# Side-chain swaps in a minibinder against an Mth938-like protein

The target is an Mth938-like domain-containing protein from Profftella.

Target sequence: MELKKIINTKHQTIVAYTNYGVKFRNGIFYTKSFLVSPEIDPIFWSINKYNFLTKKDFIHISKFNPSVVILGTGNIQHFIHPKLTYILTQKNIGIECMNNQAACRTYNILVSDDIKAMLALILD

Starting binder sequence: SEEEAEDAALAAQGIYRVNPSLLTREEIRAILRLQRAIVERARREGADEGRIEAAERRIRRFRRKVRGLRPQ

Predicted complex (target, then binder):
């Protein structure tokens, strides 16, 4: 039997987190790093560790022109040098880095307030 | 309830529902910084007063939500 779709505009929110992946409200499970916002489906992201981040990653993120960026750096929070994120600062796009569980919670809260946040989540 | 039983089963498998009521103090501060950056950007872009007021209203709404989560 086909499940009736009762999910409305919040299908891009995250309902579960594990060390190996995240589950979205629509039931899809992602095990690889991704970028997501309320306006786009999750985009695979080839970065699997925070120390492989480069300026090009943040230039790519900036082209989506999100209202803010939430960067989940893994199971624990890691420092990201400001030189890497400078393009976001130049565009007055706020960014916060945190561990992945905090990133998922923060993303859901901002999206629930109709903020066009972008979540960039690094899964190892 | 059925949801509680499902949560317990998921937790036994190392799967945790994302629960906004579990915000830490650091997460609250980060959310406030992000929302203030939105207001700042709107002002720098010359956004109309209504757009700025809507962004400020989101900040007030968030502060109200987290007030009930303060430990005593």
């Amino acid at each position: 039997m086909e499940l009736k779709k009762i999910i409305n505009t919040k299908h891009q929110t995250i309902v579960a987190y594990t060390n190996y992946g995240v589950k979205f409200r629509n039931g899809i499970f992602y095990t690889k790093s991704f970028l997501v916002s309320p306006e786009i489906d999750p985009i695979f992201w080839s970065i699997n560790k925070y120390n492989f981040l480069t300026k090009k990653d943040f230039i790519h993120i900036s082209k989506f022109n999100p209202s803010v960026v939430i960067l989940g750096t893994g199971n624990i929070q890691h420092f990201i040098h400001p030189k890497l994120t400078y393009i976001l600062t130049q565009k007055n796009i706020g960014i916060e880095c945190m561990n992945n569980q905090a990133a998922c919670r923060t993303y859901n809260i901002l999206v629930s307030d109709d903020i066009k946040a972008m979540l960039a989540l690094i899964l190892d | 309830s059925e949801e509680e039983a499902e949560d317990a089963a998921l937790a036994a498998q190392g799967i945790y529902r994302v629960n906004p009521s579990l915000l830490t103090r650091e997460e609250i501060r980060a959310i406030l910084r992000l929302q203030r950056a939105i207001v700042e950007r709107a002002r720098r872009e010359g956004a109309d007063e209504g757009r700025i007021e809507a962004a400020e209203r989101r900040i007030r709404r968030f502060r109200r939500k987290v007030r009930g989560l303060r430990p005593q």

All structures and changes in binding described here come from computation, not from measurement.

## Step 1: Leu34 to Glu and Arg44 to Gln

In the binder's second helix, Leu34 rests against target Val68, Gly94, Ile95 and Glu96, while Arg44 only grazes target Asn92. Replacing them with Glu and Gln is predicted to weaken binding greatly, and the starting design remains the baseline. The variant cannot be placed reliably on the target. The swaps are not separated, but Glu34 is the likelier cause, since it would bring a negative charge into a largely nonpolar patch beside an acidic residue.

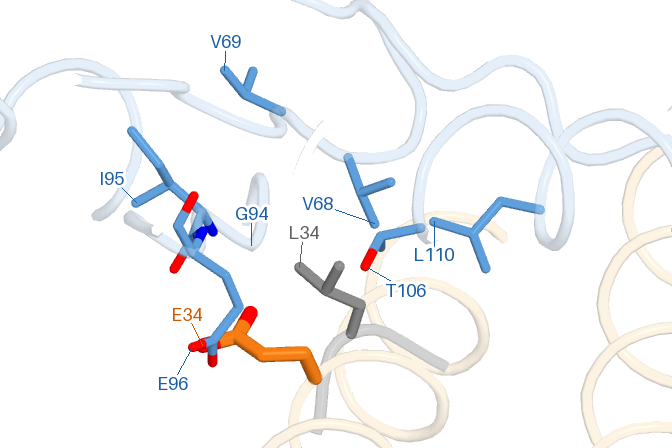
Leu34 to Glu, overlaid on the earlier pose near target Val68, Ile95 and Glu96, with the old side chain gray, the new one orange and target residues blue. In every panel, a dashed line is a polar contact in that particular model; the discussion ignores those that don't recur across predictions.

## Step 2: Ile31 to Val

Binder Ile31, one helical turn before Leu34, contacts target Thr106 and Ile109. Shortening it to Val gives a large predicted loss, so Ile stays. No dependable bound structure emerges. Val keeps the branching of Ile and lacks just one carbon, which suggests that the full length is needed to reach this target helix.

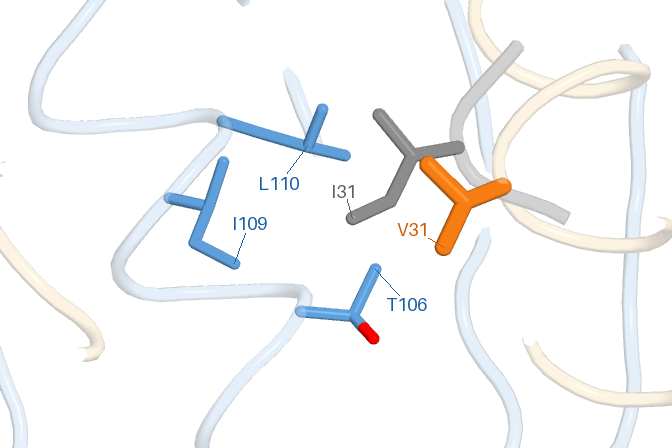
Ile31 to Val, with target Thr106, Ile109 and Leu110.

## Step 3: Ala30 to Lys and Ile38 to Trp

On the same binder helix, Ala30 lies against target Glu96, and Ile38 against target Ser67, Val68 and Ile115. With Lys and Trp in their places, predicted binding is about the same, and neither is kept.

Lys30 hydrogen-bonds to target Gln77 and the Cys97 backbone, and touches Glu96 and Met98. Trp38 retains Ser67 and Ile115 but loses Val68. Binder Val18 and Leu34 pick up target Tyr17 and Leu110, respectively, while binder Gln35 and Arg58 leave target Ile115 and binder Lys65 loses its salt bridge to target Asp113. The gains and losses may simply cancel.

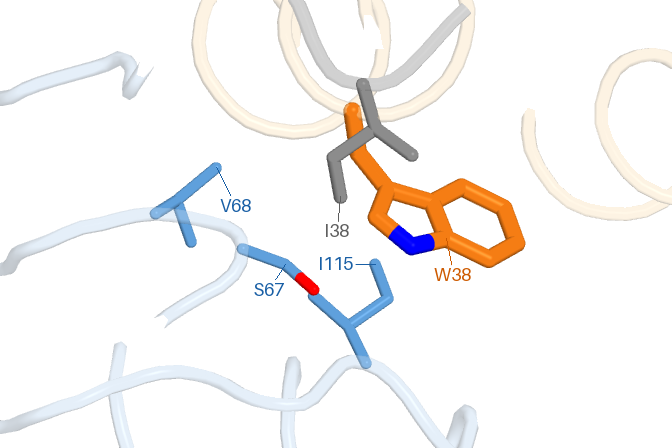
Ile38 to Trp, with target Ser67, Val68 and Ile115.

## Step 4: Ile31 to Met

Binder Ile31, set against target Thr106 and Ile109, now becomes the longer, unbranched Met. The variant comes out far behind in the prediction and is dropped. Met reaches the same two residues, but binder Gln35 loses target Ile115 and the bridge from binder Lys65 to target Asp113 disappears. Both losses also occur in step 3 without a net penalty, so they are an incomplete explanation. Taken with Val, the result suggests that this site needs the shape of Ile as well as its hydrophobicity.

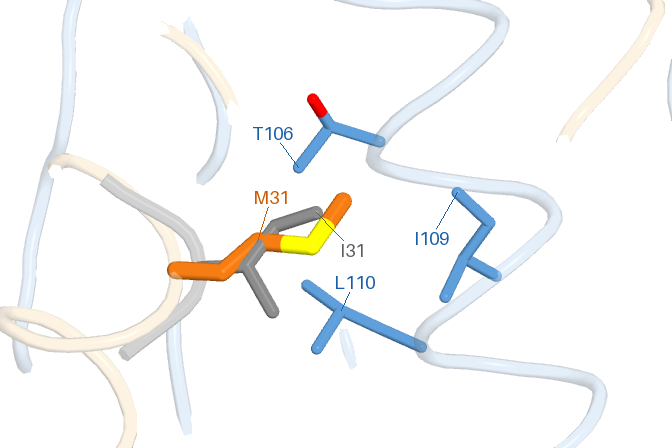
Ile31 to Met, with target Thr106, Ile109 and Leu110.

## Step 5: Ala8 to Arg

Ala8, in the binder's first helix, has no lasting contact with the target. Swapping it for Arg leaves the prediction essentially unchanged, and the baseline stands. Arg8 finds no stable partner either, probably because it lies away from the interface.

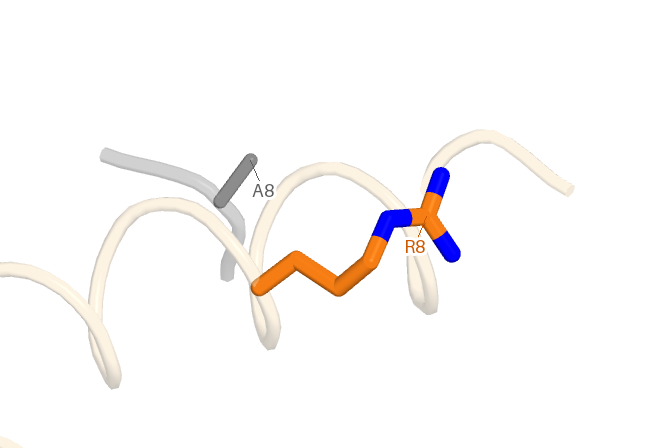
Ala8 to Arg, with no target residue near enough to be drawn.

## Step 6: Asn19 to Gln

Binder Asn19, in the loop after the short strand, brushes target Arg105. Gln comes out level in the prediction and is not adopted. It makes the same marginal contact, so lengthening a neutral amide here seems to matter little.

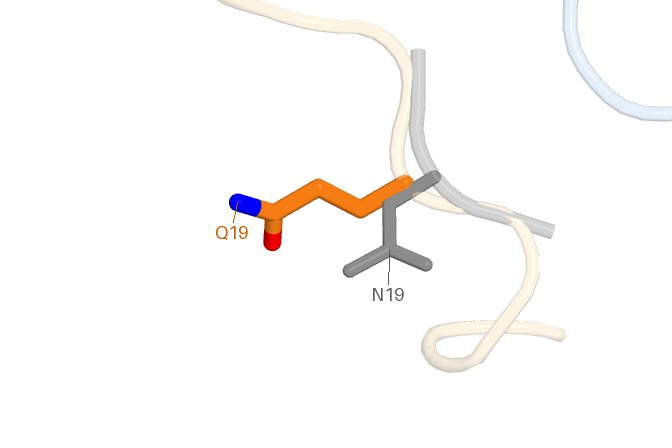
Asn19 to Gln, with no target residue within drawing range.

## Step 7: Leu23 to Phe

Further along that loop, binder Leu23 touches target Arg105 and Ile109. Phe brings no appreciable predicted change, and Leu is retained. The ring keeps only Ile109, which loses its contacts with binder Pro20 and Ile31, while the backbone of binder Leu22 gains a hydrogen bond to target Arg105. The larger side chain appears to redistribute contacts without improving the fit.

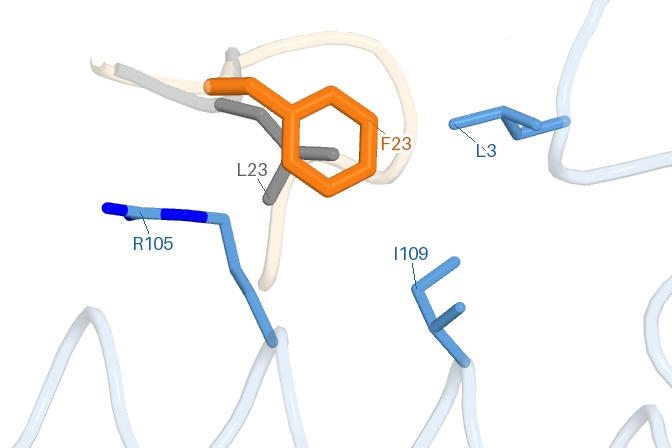
Leu23 to Phe, with target Leu3, Arg105 and Ile109.

## Step 8: Leu22 to Gly

Binder Leu22 has only a glancing contact with target Arg105. With Gly here, predicted binding is much weaker, and the swap is discarded. The model finds no convincing placement for the binder. So small a contact does not account for this; Gly may instead loosen the loop that positions the neighbouring interface residues.

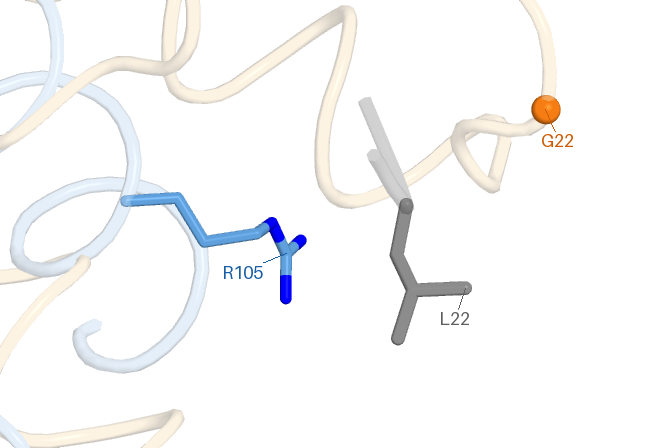
Leu22 to Gly, overlaid on the earlier pose beside target Arg105.

## Step 9: Pro20 to Phe and Glu27 to Asp

Binder Pro20 sits in the loop against target Ile109. Binder Glu27, in the second helix, touches target Ala102 and forms a salt bridge with target Arg105. Changing them to Phe and Asp is predicted to strengthen binding, and this variant becomes the baseline.

Phe20 still meets Ile109, and Asp27 keeps the salt bridge but no longer reaches Ala102. The ring may cover Ile109 more fully, or the shorter acid may hold Arg105 with less side-chain motion. Neither swap is tested alone, so the gain belongs to the pair.

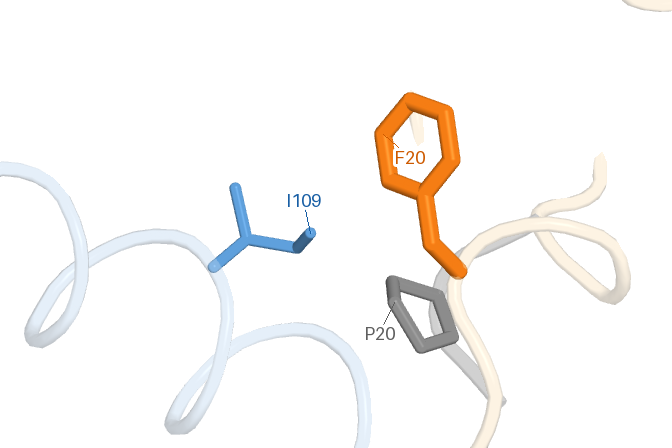
Pro20 to Phe, with target Ile109.

## Step 10: Leu34 to Gly

In the new baseline, binder Leu34 nestles among target Val68, Ile95, Glu96 and Leu110. Substituting Gly causes a large predicted loss, and Leu remains. The bound arrangement becomes uncertain. Gly would empty a mostly hydrophobic site and could also destabilize the helix. Together with step 1, this points to a need for nonpolar bulk here.

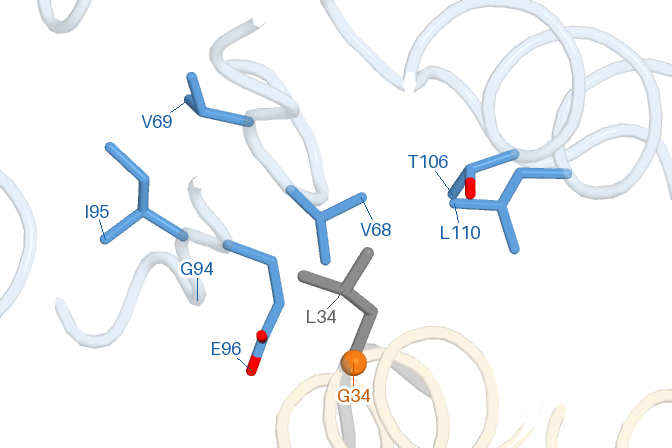
Leu34 to Gly, overlaid on the earlier pose near target Val68, Ile95, Glu96 and Leu110.

## Step 11: Val18 to Glu and Phe62 to Leu

Binder Val18 contacts target Ile14, Val15, Ala16, Cys104 and Arg105, and shares a backbone hydrogen bond with Val15. Phe62, in the binder's third helix, leans on target Ile109. The variant with Glu18 and Leu62 falls far behind in the prediction and is set aside.

Glu18 keeps just a faint contact with Val15 and loses the hydrogen bond. Leu62 still reaches Ile109, and binder Arg44 settles against target Asn92. The contacts point to position 18, where a carboxylate probably cannot occupy the largely nonpolar niche, although Leu62 may contribute.

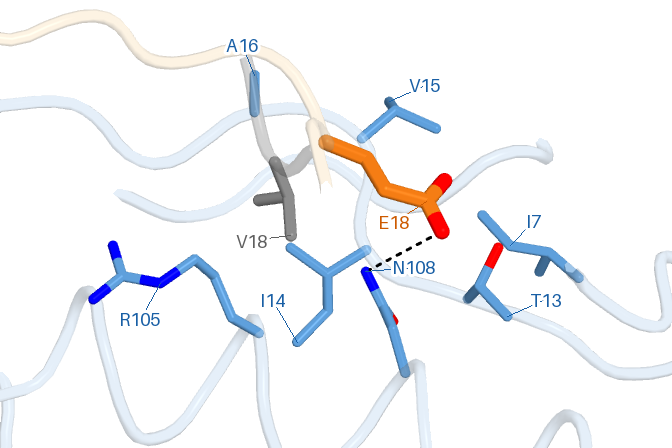
Val18 to Glu, with target Ile14, Val15, Ala16 and Arg105 among the residues drawn.

## Step 12: Arg33 to Leu and Arg58 to Tyr

Binder Arg33, in the second helix, lies along target Glu96 and forms a salt bridge with it. Binder Arg58, in the third, contacts target Asp113 and Ile115. Exchanging them for Leu and Tyr is predicted to weaken binding sharply, so both arginines stay. The modelled complex is too uncertain to show new contacts. Each swap removes a positive charge beside a target acid, a plausible cause, but their shares are unknown.

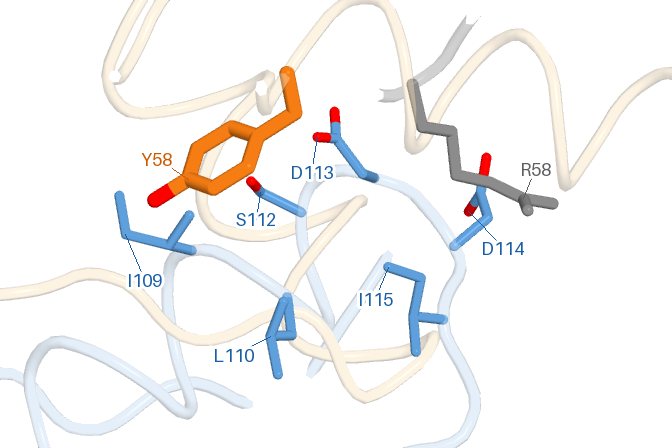
Arg58 to Tyr, overlaid on the earlier pose near target Asp113 and Ile115.

## Step 13: Asn19 to Arg

Binder Asn19, still at the fringe of target Arg105, is swapped for Arg. The result is a predicted gain, and Arg19 joins the baseline. It too only skims Arg105, and the one new contact is between binder Tyr16 and target Gln101. Its own contacts do not explain the gain, which may arise indirectly through the loop and adjacent strand.

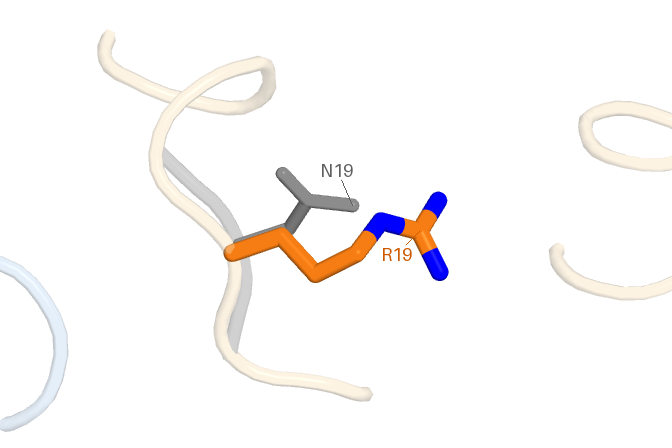
Asn19 to Arg, with no target residue close enough to appear.

## Step 14: Arg19 to Glu and Arg44 to Gln

Binder Arg19 grazes target Arg105, and binder Arg44 now hydrogen-bonds to target Asn92. With Glu19 and Gln44, predicted binding is weaker, and the baseline is unchanged. Both contacts survive, so they offer no explanation. The swaps make the binder more negative and undo the Arg19 of step 13, either of which may matter.

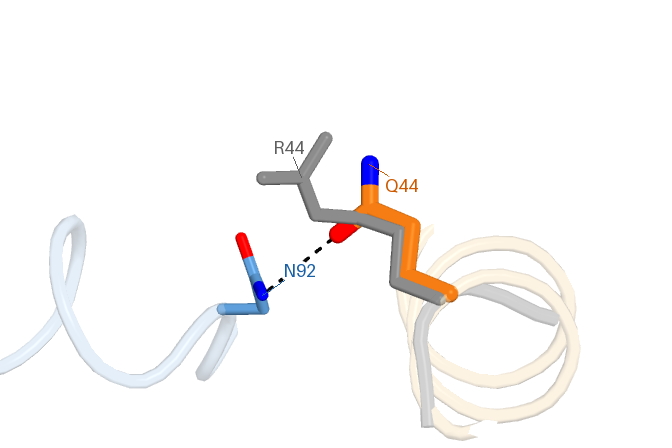
Arg44 to Gln, with target Asn92.

## Step 15: Arg19 to Asp and Leu22 to Gln

Binder Arg19 and Leu22, both in light contact with target Arg105, become Asp and Gln. This pair comes out behind in the prediction and is not kept. Both new residues remain at the margin of Arg105, and Asp forms no salt bridge with it. Losing Arg19 is common to this step and step 14, making it a reasonable suspect, though Gln22 could also affect the loop.

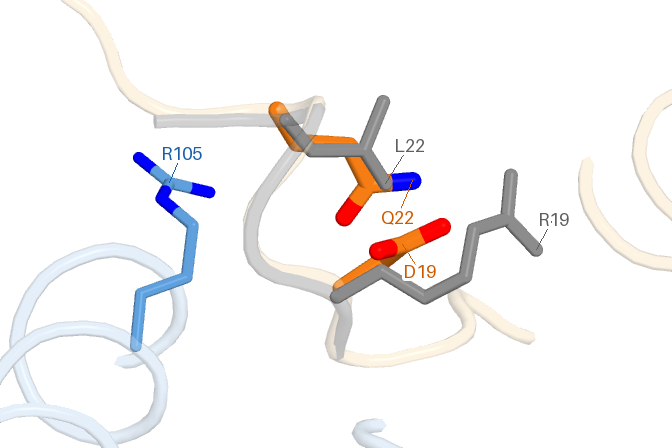
Leu22 to Gln and Arg19 to Asp, with target Arg105.

## Step 16: Leu22 to Met and Ala30 to His

Binder Leu22 brushes target Arg105, and binder Ala30 abuts target Glu96. Met and His leave predicted binding about where it was, and the baseline holds. Met22 behaves like Leu. His30 hydrogen-bonds to Glu96 and touches target Met98, while binder Gln35 loses target Ile115. As in step 3, extra polar contacts at position 30 bring no net benefit, perhaps because they compete with water.

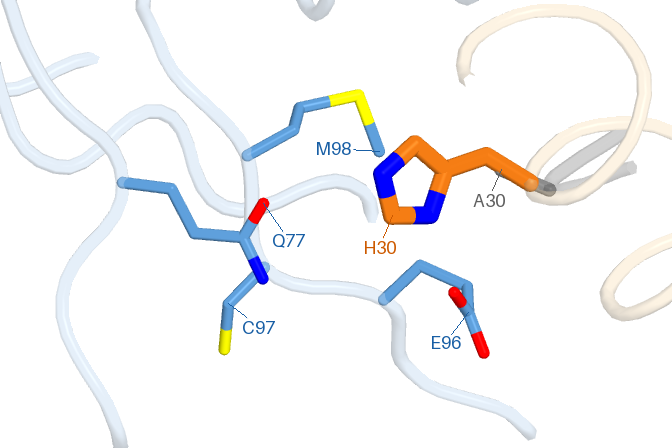
Ala30 to His, with target Gln77, Glu96, Cys97 and Met98.

## The resulting design

The best design is that of step 13, which carries Asn19 to Arg, Pro20 to Phe and Glu27 to Asp. Its predicted binding is much stronger than that of the starting design, and its interface is modelled with confidence.

Final binder sequence: SEEEAEDAALAAQGIYRVRFSLLTREDIRAILRLQRAIVERARREGADEGRIEAAERRIRRFRRKVRGLRPQ

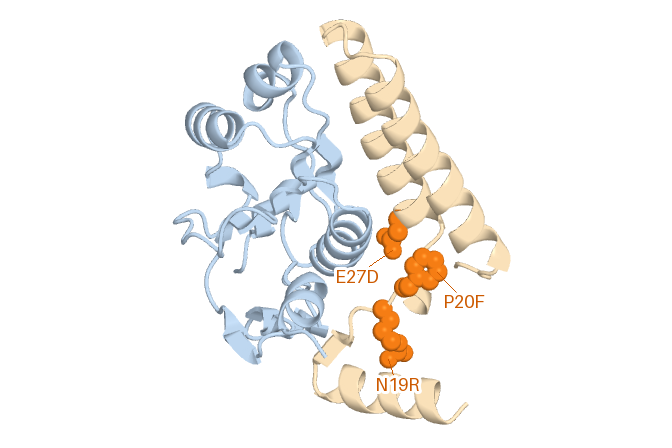
The whole final complex, with the target pale blue, the binder pale orange and the side chains that differ from the start as orange spheres.

## What this target wants from a binder

The predictions favor closely fitted nonpolar side chains at three binder positions: Val18 by target Ile14 to Ala16, Ile31 against target Thr106 and Ile109, and Leu34 among target Val68, Ile95 and Leu110. The evidence is most direct for positions 31 and 34, which are each changed alone. Backbone hydrogen bonds from binder Tyr16 and Val18 to target Tyr17 and Val15 accompany this core, and binder Phe20, Leu23 and Phe62 cluster around target Ile109.

Around the core, the favored design matches the target's charges, with binder Asp27 facing Arg105, Arg33 facing Glu96, and Arg58 and Arg61 by Asp113. Phe20 and Asp27 are favored as a pair, and Arg19 is favored despite little direct contact. Positions 8, 23, 30 and 38 tolerate the larger residues tried, without a predicted gain.

The predictions argue against Val or Met at 31, Gly at 22 or 34, and removing Arg33 and Arg58 together. They also disfavor acids at 18, 19 and 34, although these are seen only alongside a second swap.